Design review of a minibinder against ClpS

The target was ClpS, the ATP-dependent Clp protease adapter protein, from an unclassified Pseudoalteromonas. Its site combined a loop with neighbouring helices and presented a mix of hydrophobic and acidic side chains.

Target sequence: MSGLKQADEIDTVRDSEKQKLQPPRKYQVILNNDDFTPMDFVVEVLIQFFNMNSDQAAEIMLKVHYDGKAICGIYSADIAQTRVEQVNKYARDNEHPLLCQCEQV

Starting minibinder, 92 residues: SEEEKRQFLKILRDEMKEFAKGAMELLEEAEASGEPGAIEKFLRALAEAQKEILRDAKEIYKQGGLSNEEVRRLLREAVQTAIAKIKEALAQ

The two are predicted to dock like this:
């Protein structure tokens, strides 16, 4: 009985201080699978726009295919939106249907 | 028809999931080997393999008149062949 009450009180104080000192809200950037975008193009996107090495990029690209999507990074709202726009424009300029999106964490 | 196209794309997606599963296993093997250049070799072979699967998929779709079971079997064979080719490339 006591441990739960102490955790709640500590959490309440931390939550209040966290709200005052919290970093900006975060957004996760997601790549969706479409099966038609070349796999090497997806790897290039992950390296160029998400600062991955080739090993990380290969893993995430395969996860996109197997799971249907994968998280590529977590950023502030403005940065996440800019990355989504950059990736989608890059994909369309190269005539690929690859779709990047962001959503609040 | 639109329904035939939807069914074909559903089957293709299922088979591409199988391809990704096989490719993940080969990537893990390449990573575990620690050999320089193994990941780059894997990625080149993977890109070629995907192109071959999609080329085969176009031919299967153009043929028409195949049951969904036959489409799935042919796409599965293309996937298995592609995985074997990645294995061969990594062994060189």
């Amino acid at each position: 009985m006591s441990g739960l009450k102490q955790a709640d009180e500590i959490d309440t104080v931390r939550d209040s201080e966290k709200q005052k000192l919290q970093p900006p809200r975060k957004y996760q950037v997601i790549l969706n699978n479409d099966d038609f975008t070349p796999m090497d193009f997806v790897v290039e996107v992950l390296i160029q726009f998400f600062n991955m090495n080739s090993d990380q990029a290969a893993e995430i690209m395969l996860k996109v295919h197997y799971d249907g999507k994968a998280i590529c990074g977590i950023y502030s709202a403005d940065i996440a939106q800019t990355r989504v726009e950059q990736v989608n424009k890059y994909a369309r300029d190269n005539e690929h249907p690859l779709l990047c999106q962001c959503e609040q964490v | 028809s639109e329904e035939e196209k939807r069914q074909f794309l559903k089957i293709l997606r299922d088979e591409m999931k199988e391809f990704a599963k096989g490719a993940m296993e080969l990537l893990e093997e390449a990573e575990a080997s620690g050999e320089p250049g193994a990941i780059e070799k894997f990625l080149r072979a993977l890109a070629e393999a995907q192109k071959e699967i999609l080329r085969d998929a176009k031919e299967i779709y153009k043929q028409g008149g195949l049951s969904n079971e036959e489409v799935r079997r042919l796409l599965r064979e293309a996937v298995q062949t592609a995985i074997a080719k990645i294995k061969e490339a990594l062994a060189q």

All structures and binding effects described here were computed and would need experimental confirmation.

The binder's first helix ran from the target's Asp35 and Phe36, past Tyr66 and Leu62, to Asp55. Its second helix lay along the target's Ser54, Val43, Asp40 and Met39 and reached back to the loop. Each step mutated the best design so far, called the parent.

Predicted binding with Leu54Met worsened. On the binder's second helix, Leu54 had grazed the target's Asp35 and Phe36, whereas methionine grazed only Asp35. The first helix also lost packing, between binder Leu12 and target Phe36, binder Ala20 and target His65, and binder Met24 and target Tyr66. This suggested that a change at the edge could shift the wider interface.

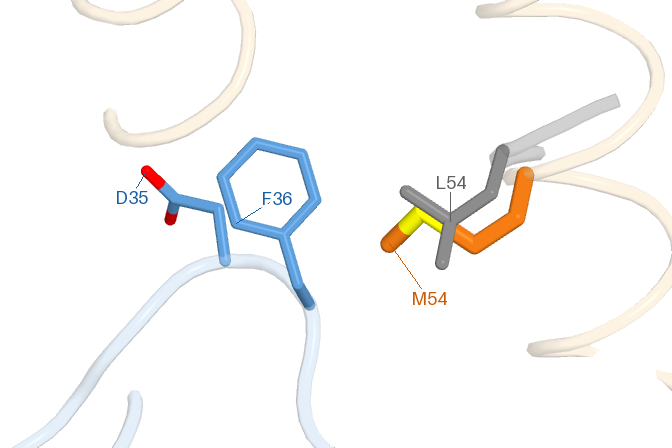
Leu54Met beside target Asp35 and Phe36, with the old side chain gray, the new one orange and the target's residues blue. In every panel, a dashed line is a polar contact in that particular model; the text counts only contacts that most of the models share.

The Glu31Phe variant was predicted to bind worse than the parent. Glu31, on the binder's first helix, had rested against target Asp55, close to the negative charges of that residue and Glu59. Phenylalanine kept the packing and removed the like charge, but binder Leu12 lost target Phe36. The local contacts did not explain the decline.

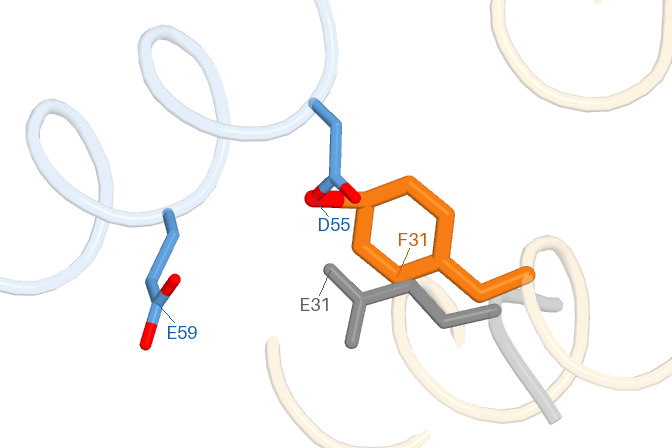
Glu31Phe with target Asp55 and Glu59.

The computed outcome of Gln50Tyr was a greatly destabilized complex. From the binder's second helix, Gln50 had hydrogen-bonded to the backbone of target Thr37 and Met39 while lying against Pro38 and Met39. The variant could not be placed reliably on the target. A rigid aromatic ring probably could not reproduce the bonding geometry of the slimmer amide.

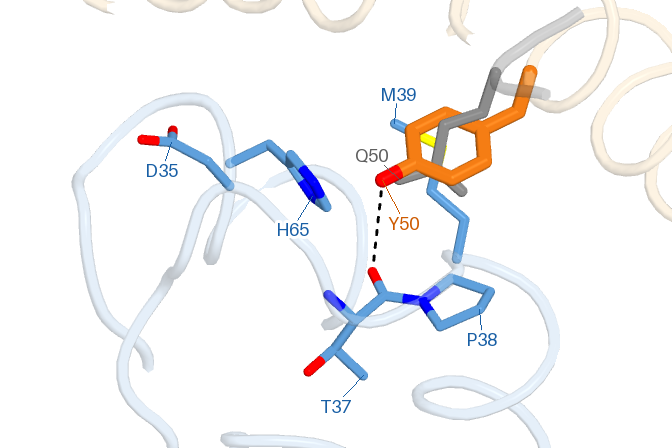
Gln50Tyr with target Asp35, Thr37, Pro38, Met39 and His65.

For modelled binding, Leu54Phe was strongly detrimental. The binder's leucine had made only glancing contact with target Asp35 and Phe36, yet phenylalanine left no dependable model of the complex. Such light contacts did not account for so large a loss.

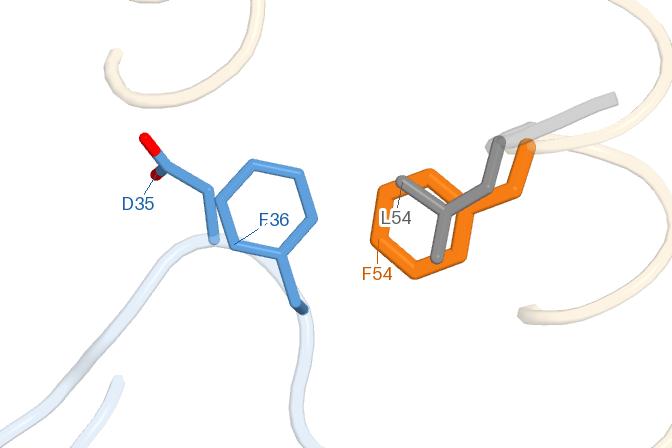
Leu54Phe near target Asp35 and Phe36.

The Leu46Trp variant was expected to lose much of the parent's affinity. Leu46, on the binder's second helix, had nestled against target Met39 and Met61, a good hydrophobic match. With tryptophan the binding arrangement became uncertain, perhaps because the indole needed more room than the methionines allowed.

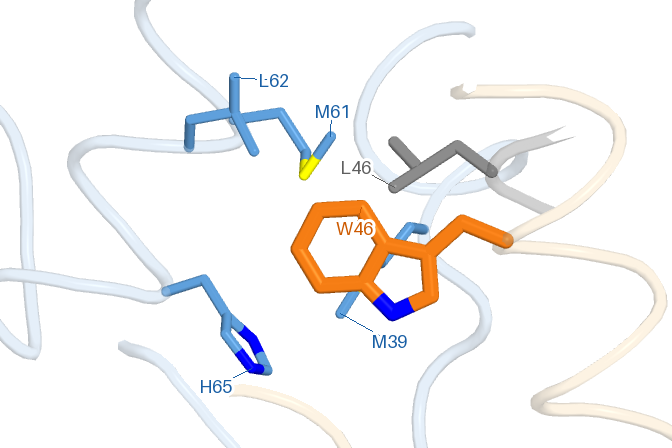
Leu46Trp with target Met39, Met61, Leu62 and His65.

Predicted binding with Leu46His worsened sharply. The leucine's packing against target Met39 and Met61 again gave way to an unreliable model. Histidine is smaller than tryptophan, so bulk alone seemed an incomplete explanation. Its flat, polar ring probably also fitted poorly where an aliphatic side chain had sat.

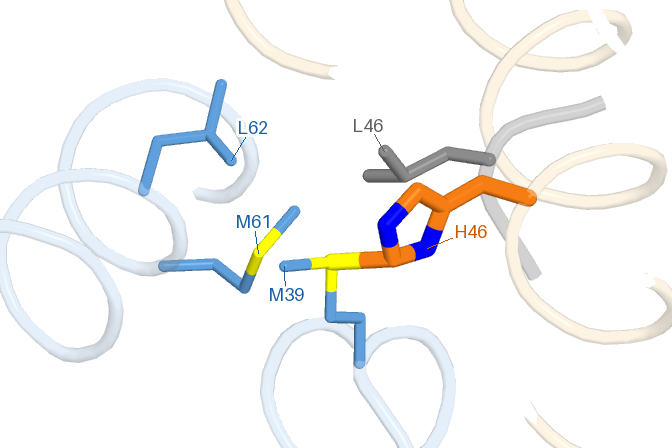
Leu46His with target Met39, Met61 and Leu62.

The Phe19Ile variant was computed to bind far worse. Phe19 had reached target Met39 from the binder's first helix, and isoleucine yielded no trustworthy placement. Aromatic rings pack well against methionine, and the shorter, branched side chain may have failed to cover it or to support the binder's own core.

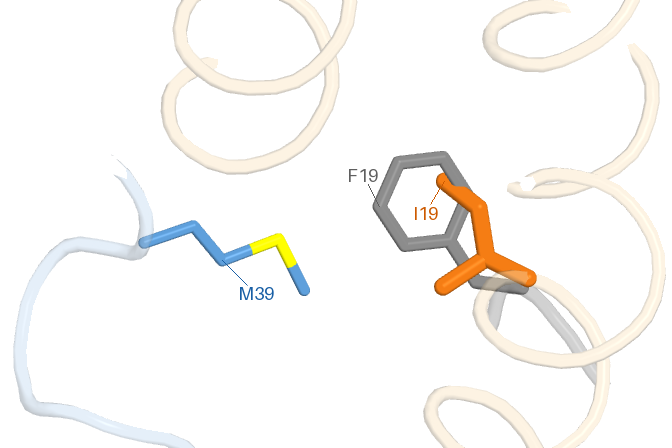
Phe19Ile, laid onto the parent's pose, beside target Met39.

The predicted outcome of Leu54Tyr was a less stable complex. Tyrosine brushed target Asp35 but lost the leucine's light touch on Phe36. Binder Leu12, Met24 and Leu27 also came away from target Phe36, Tyr66 and Leu62, respectively. Leucine had now outperformed methionine, phenylalanine and tyrosine, but size did not explain the order, since tyrosine fared less badly than phenylalanine.

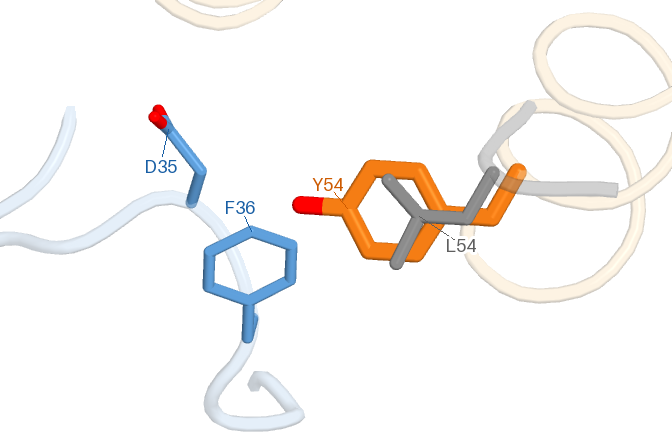
Leu54Tyr near target Asp35 and Phe36.

For predicted binding, Ala20Tyr was severely detrimental. Ala20, on the binder's first helix, had tucked its methyl group against target His65 and Tyr66. The variant had no well-defined position on the target, plausibly because the helix approached these rings too closely to admit another.

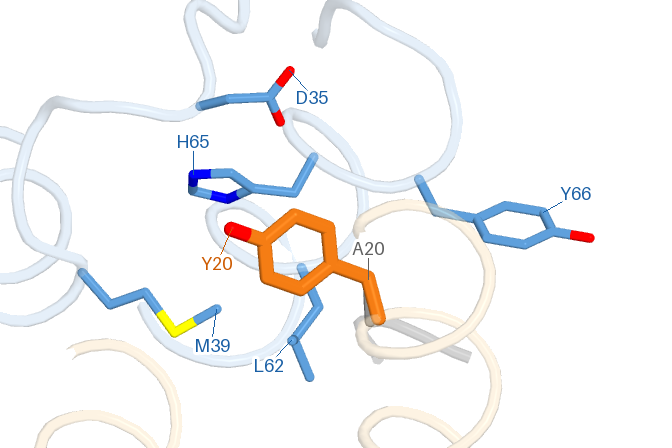
Ala20Tyr among target Asp35, Met39, Leu62, His65 and Tyr66.

The Ala47Glu variant was expected to lose a great deal of affinity. Ala47, on the binder's second helix, had sat directly against target Asp40, and glutamate gave no reliable complex. Both crowding and repulsion between the carboxylates were plausible causes, and this step did not separate them.

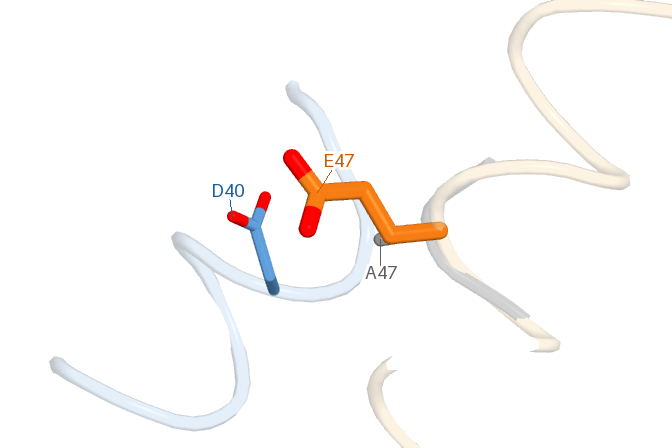
Ala47Glu beside target Asp40.

Computed binding with Leu46Glu worsened greatly, so the starting design remained the parent. No credible arrangement replaced the leucine's contacts with target Met39 and Met61. Burying a charge against methionines would probably be costly. Together with the tryptophan and histidine results, this pointed to a need for a medium-sized, nonpolar side chain.

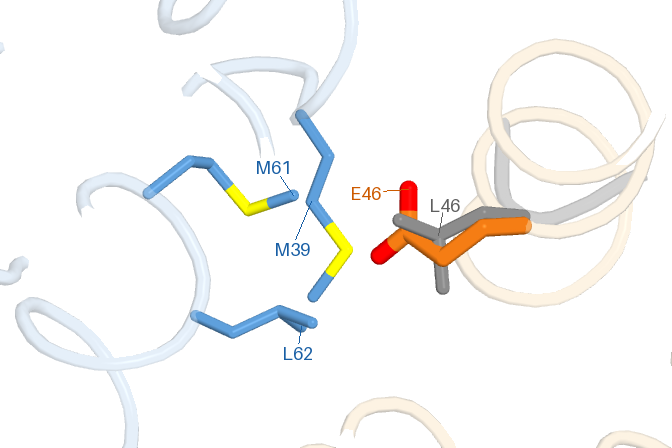
Leu46Glu, laid onto the parent's pose, with target Met39, Met61 and Leu62.

The Leu43Ile variant was predicted to bind better and became the parent. On the binder's second helix, isoleucine retained the leucine's contacts with target Val43 and Ala58 and added packing against Asp40. Elsewhere, binder Glu40 gained a hydrogen bond to target Ser54, binder Gln50 bonded to the backbone of target Asp35, and binder Leu54 settled against target Phe36. Moving the side-chain branch nearer the backbone may have seated the whole helix more snugly while preserving its hydrophobic face.

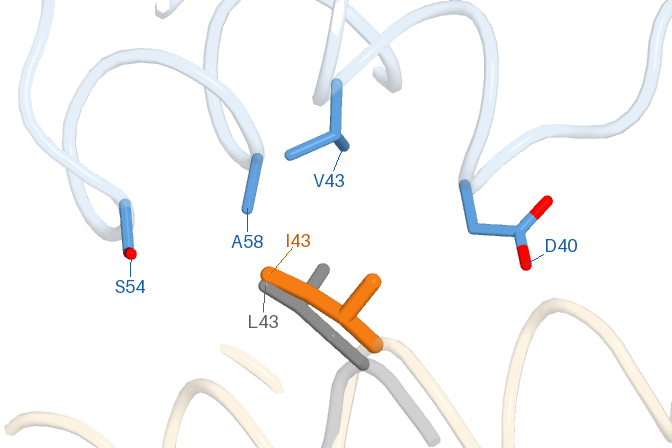
Leu43Ile with target Asp40, Val43, Ser54 and Ala58.

The modelled outcome of Met24Ile was a much more stable complex, and the mutation was carried forward with Leu43Ile. On the binder's first helix, both methionine and isoleucine lay against target Leu62 and Tyr66, so the contact partners did not explain the gain. Isoleucine, being less flexible, may have fitted this hydrophobic patch with less loss of freedom.

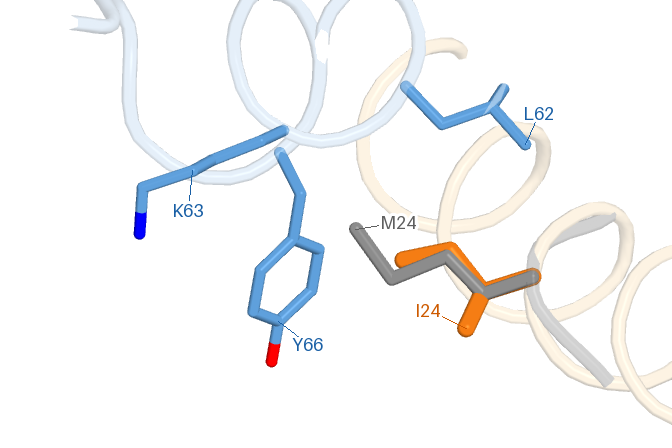
Met24Ile with target Leu62, Lys63 and Tyr66.

For computed binding, Ile43Glu was highly detrimental, and the parent kept its isoleucine. That side chain had touched target Asp40, Val43 and Ala58, whereas the variant could not be positioned with any certainty. Glutamate probably brought an unfavorable charge next to both an acid and a nonpolar surface.

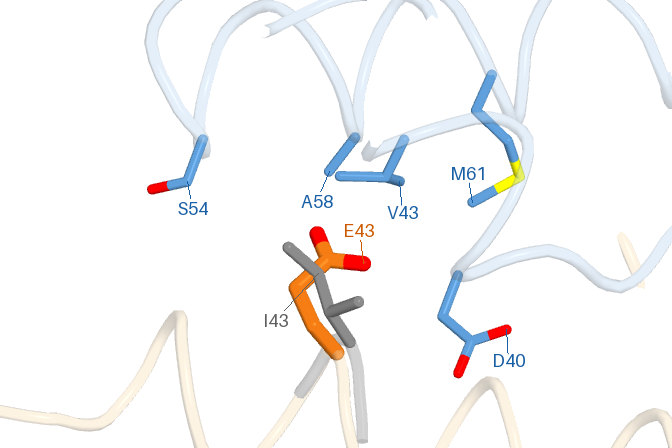
Ile43Glu, laid onto the parent's pose, with target Asp40, Val43, Ser54, Ala58 and Met61.

Predicted binding with Leu12His held at about the parent's level, and the mutation was not kept. On the binder's first helix, histidine preserved the leucine's packing against target Phe36 and also reached Asp35. Meanwhile, binder Gln50 lost its hydrogen bond to the backbone of target Asp35. The gain and loss may have offset each other.

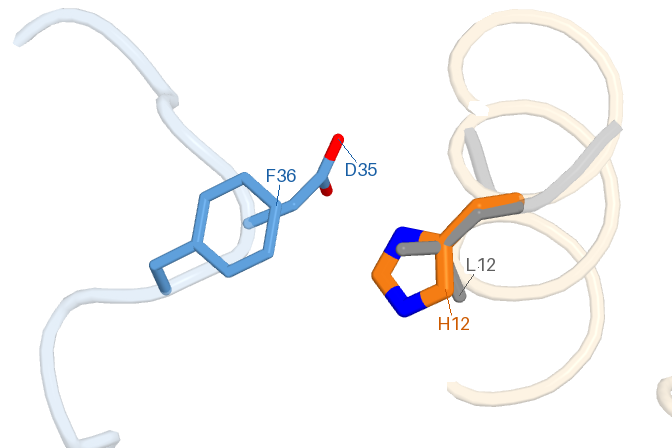
Leu12His beside target Asp35 and Phe36.

The Leu27Glu variant was expected to keep roughly the parent's affinity and was not adopted. Leu27, on the binder's first helix, had spanned target Ala58, Glu59 and Leu62, while glutamate touched only Leu62. However, binder Ile39 gained contact with target Ala58, and binder Glu31 no longer lay near the like charge of target Glu59. These adjustments may have compensated for the reduced packing.

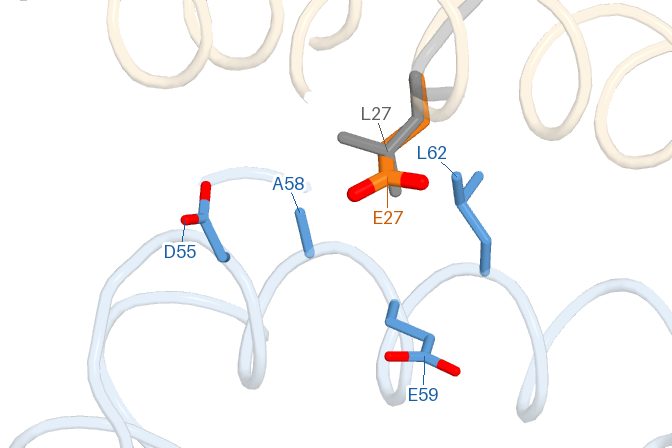
Leu27Glu with target Asp55, Ala58, Glu59 and Leu62.

The best design overall was Leu43Ile + Met24Ile. It had a confidently modelled interface and was predicted to bind far better than the starting design.

Final sequence: SEEEKRQFLKILRDEMKEFAKGAIELLEEAEASGEPGAIEKFIRALAEAQKEILRDAKEIYKQGGLSNEEVRRLLREAVQTAIAKIKEALAQ

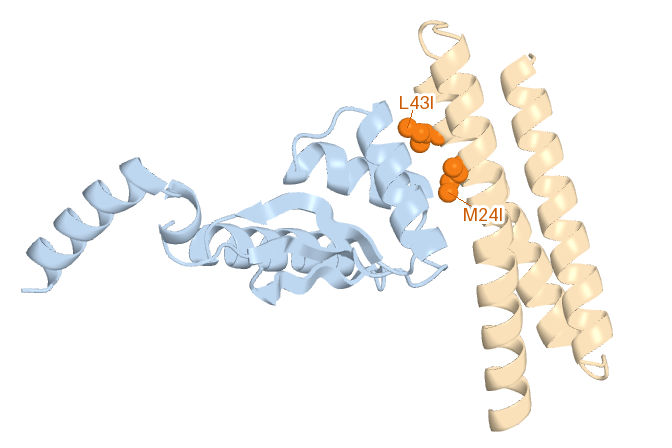
The final complex, with the target pale blue, the binder pale orange and the side chains from Leu43Ile + Met24Ile as orange spheres.

The predictions favored a closely fitted hydrophobic interface with a polar anchor on the target's backbone. At its centre, the binder did best with aromatic Phe19 against target Met39, aliphatic Leu46 against target Met39 and Met61, and the Gln50 amide bonding to the backbone of target Asp35, Thr37 and Met39. Isoleucine was preferred at binder position 24, facing target Leu62 and Tyr66, and at binder position 43, facing target Asp40, Val43 and Ala58. Small alanines suited the close approaches at binder positions 20 and 47, and leucine suited position 54 beside target Phe36.

Within the binder, the predictions argued against glutamate at positions 43, 46 and 47, and against the rings tried at positions 20, 46, 50 and 54. They also disfavored methionine at position 54 and phenylalanine at position 31, even though the latter removed a like charge. Binder positions 12 and 27 were more tolerant, accepting histidine and glutamate, respectively, with little change in predicted binding.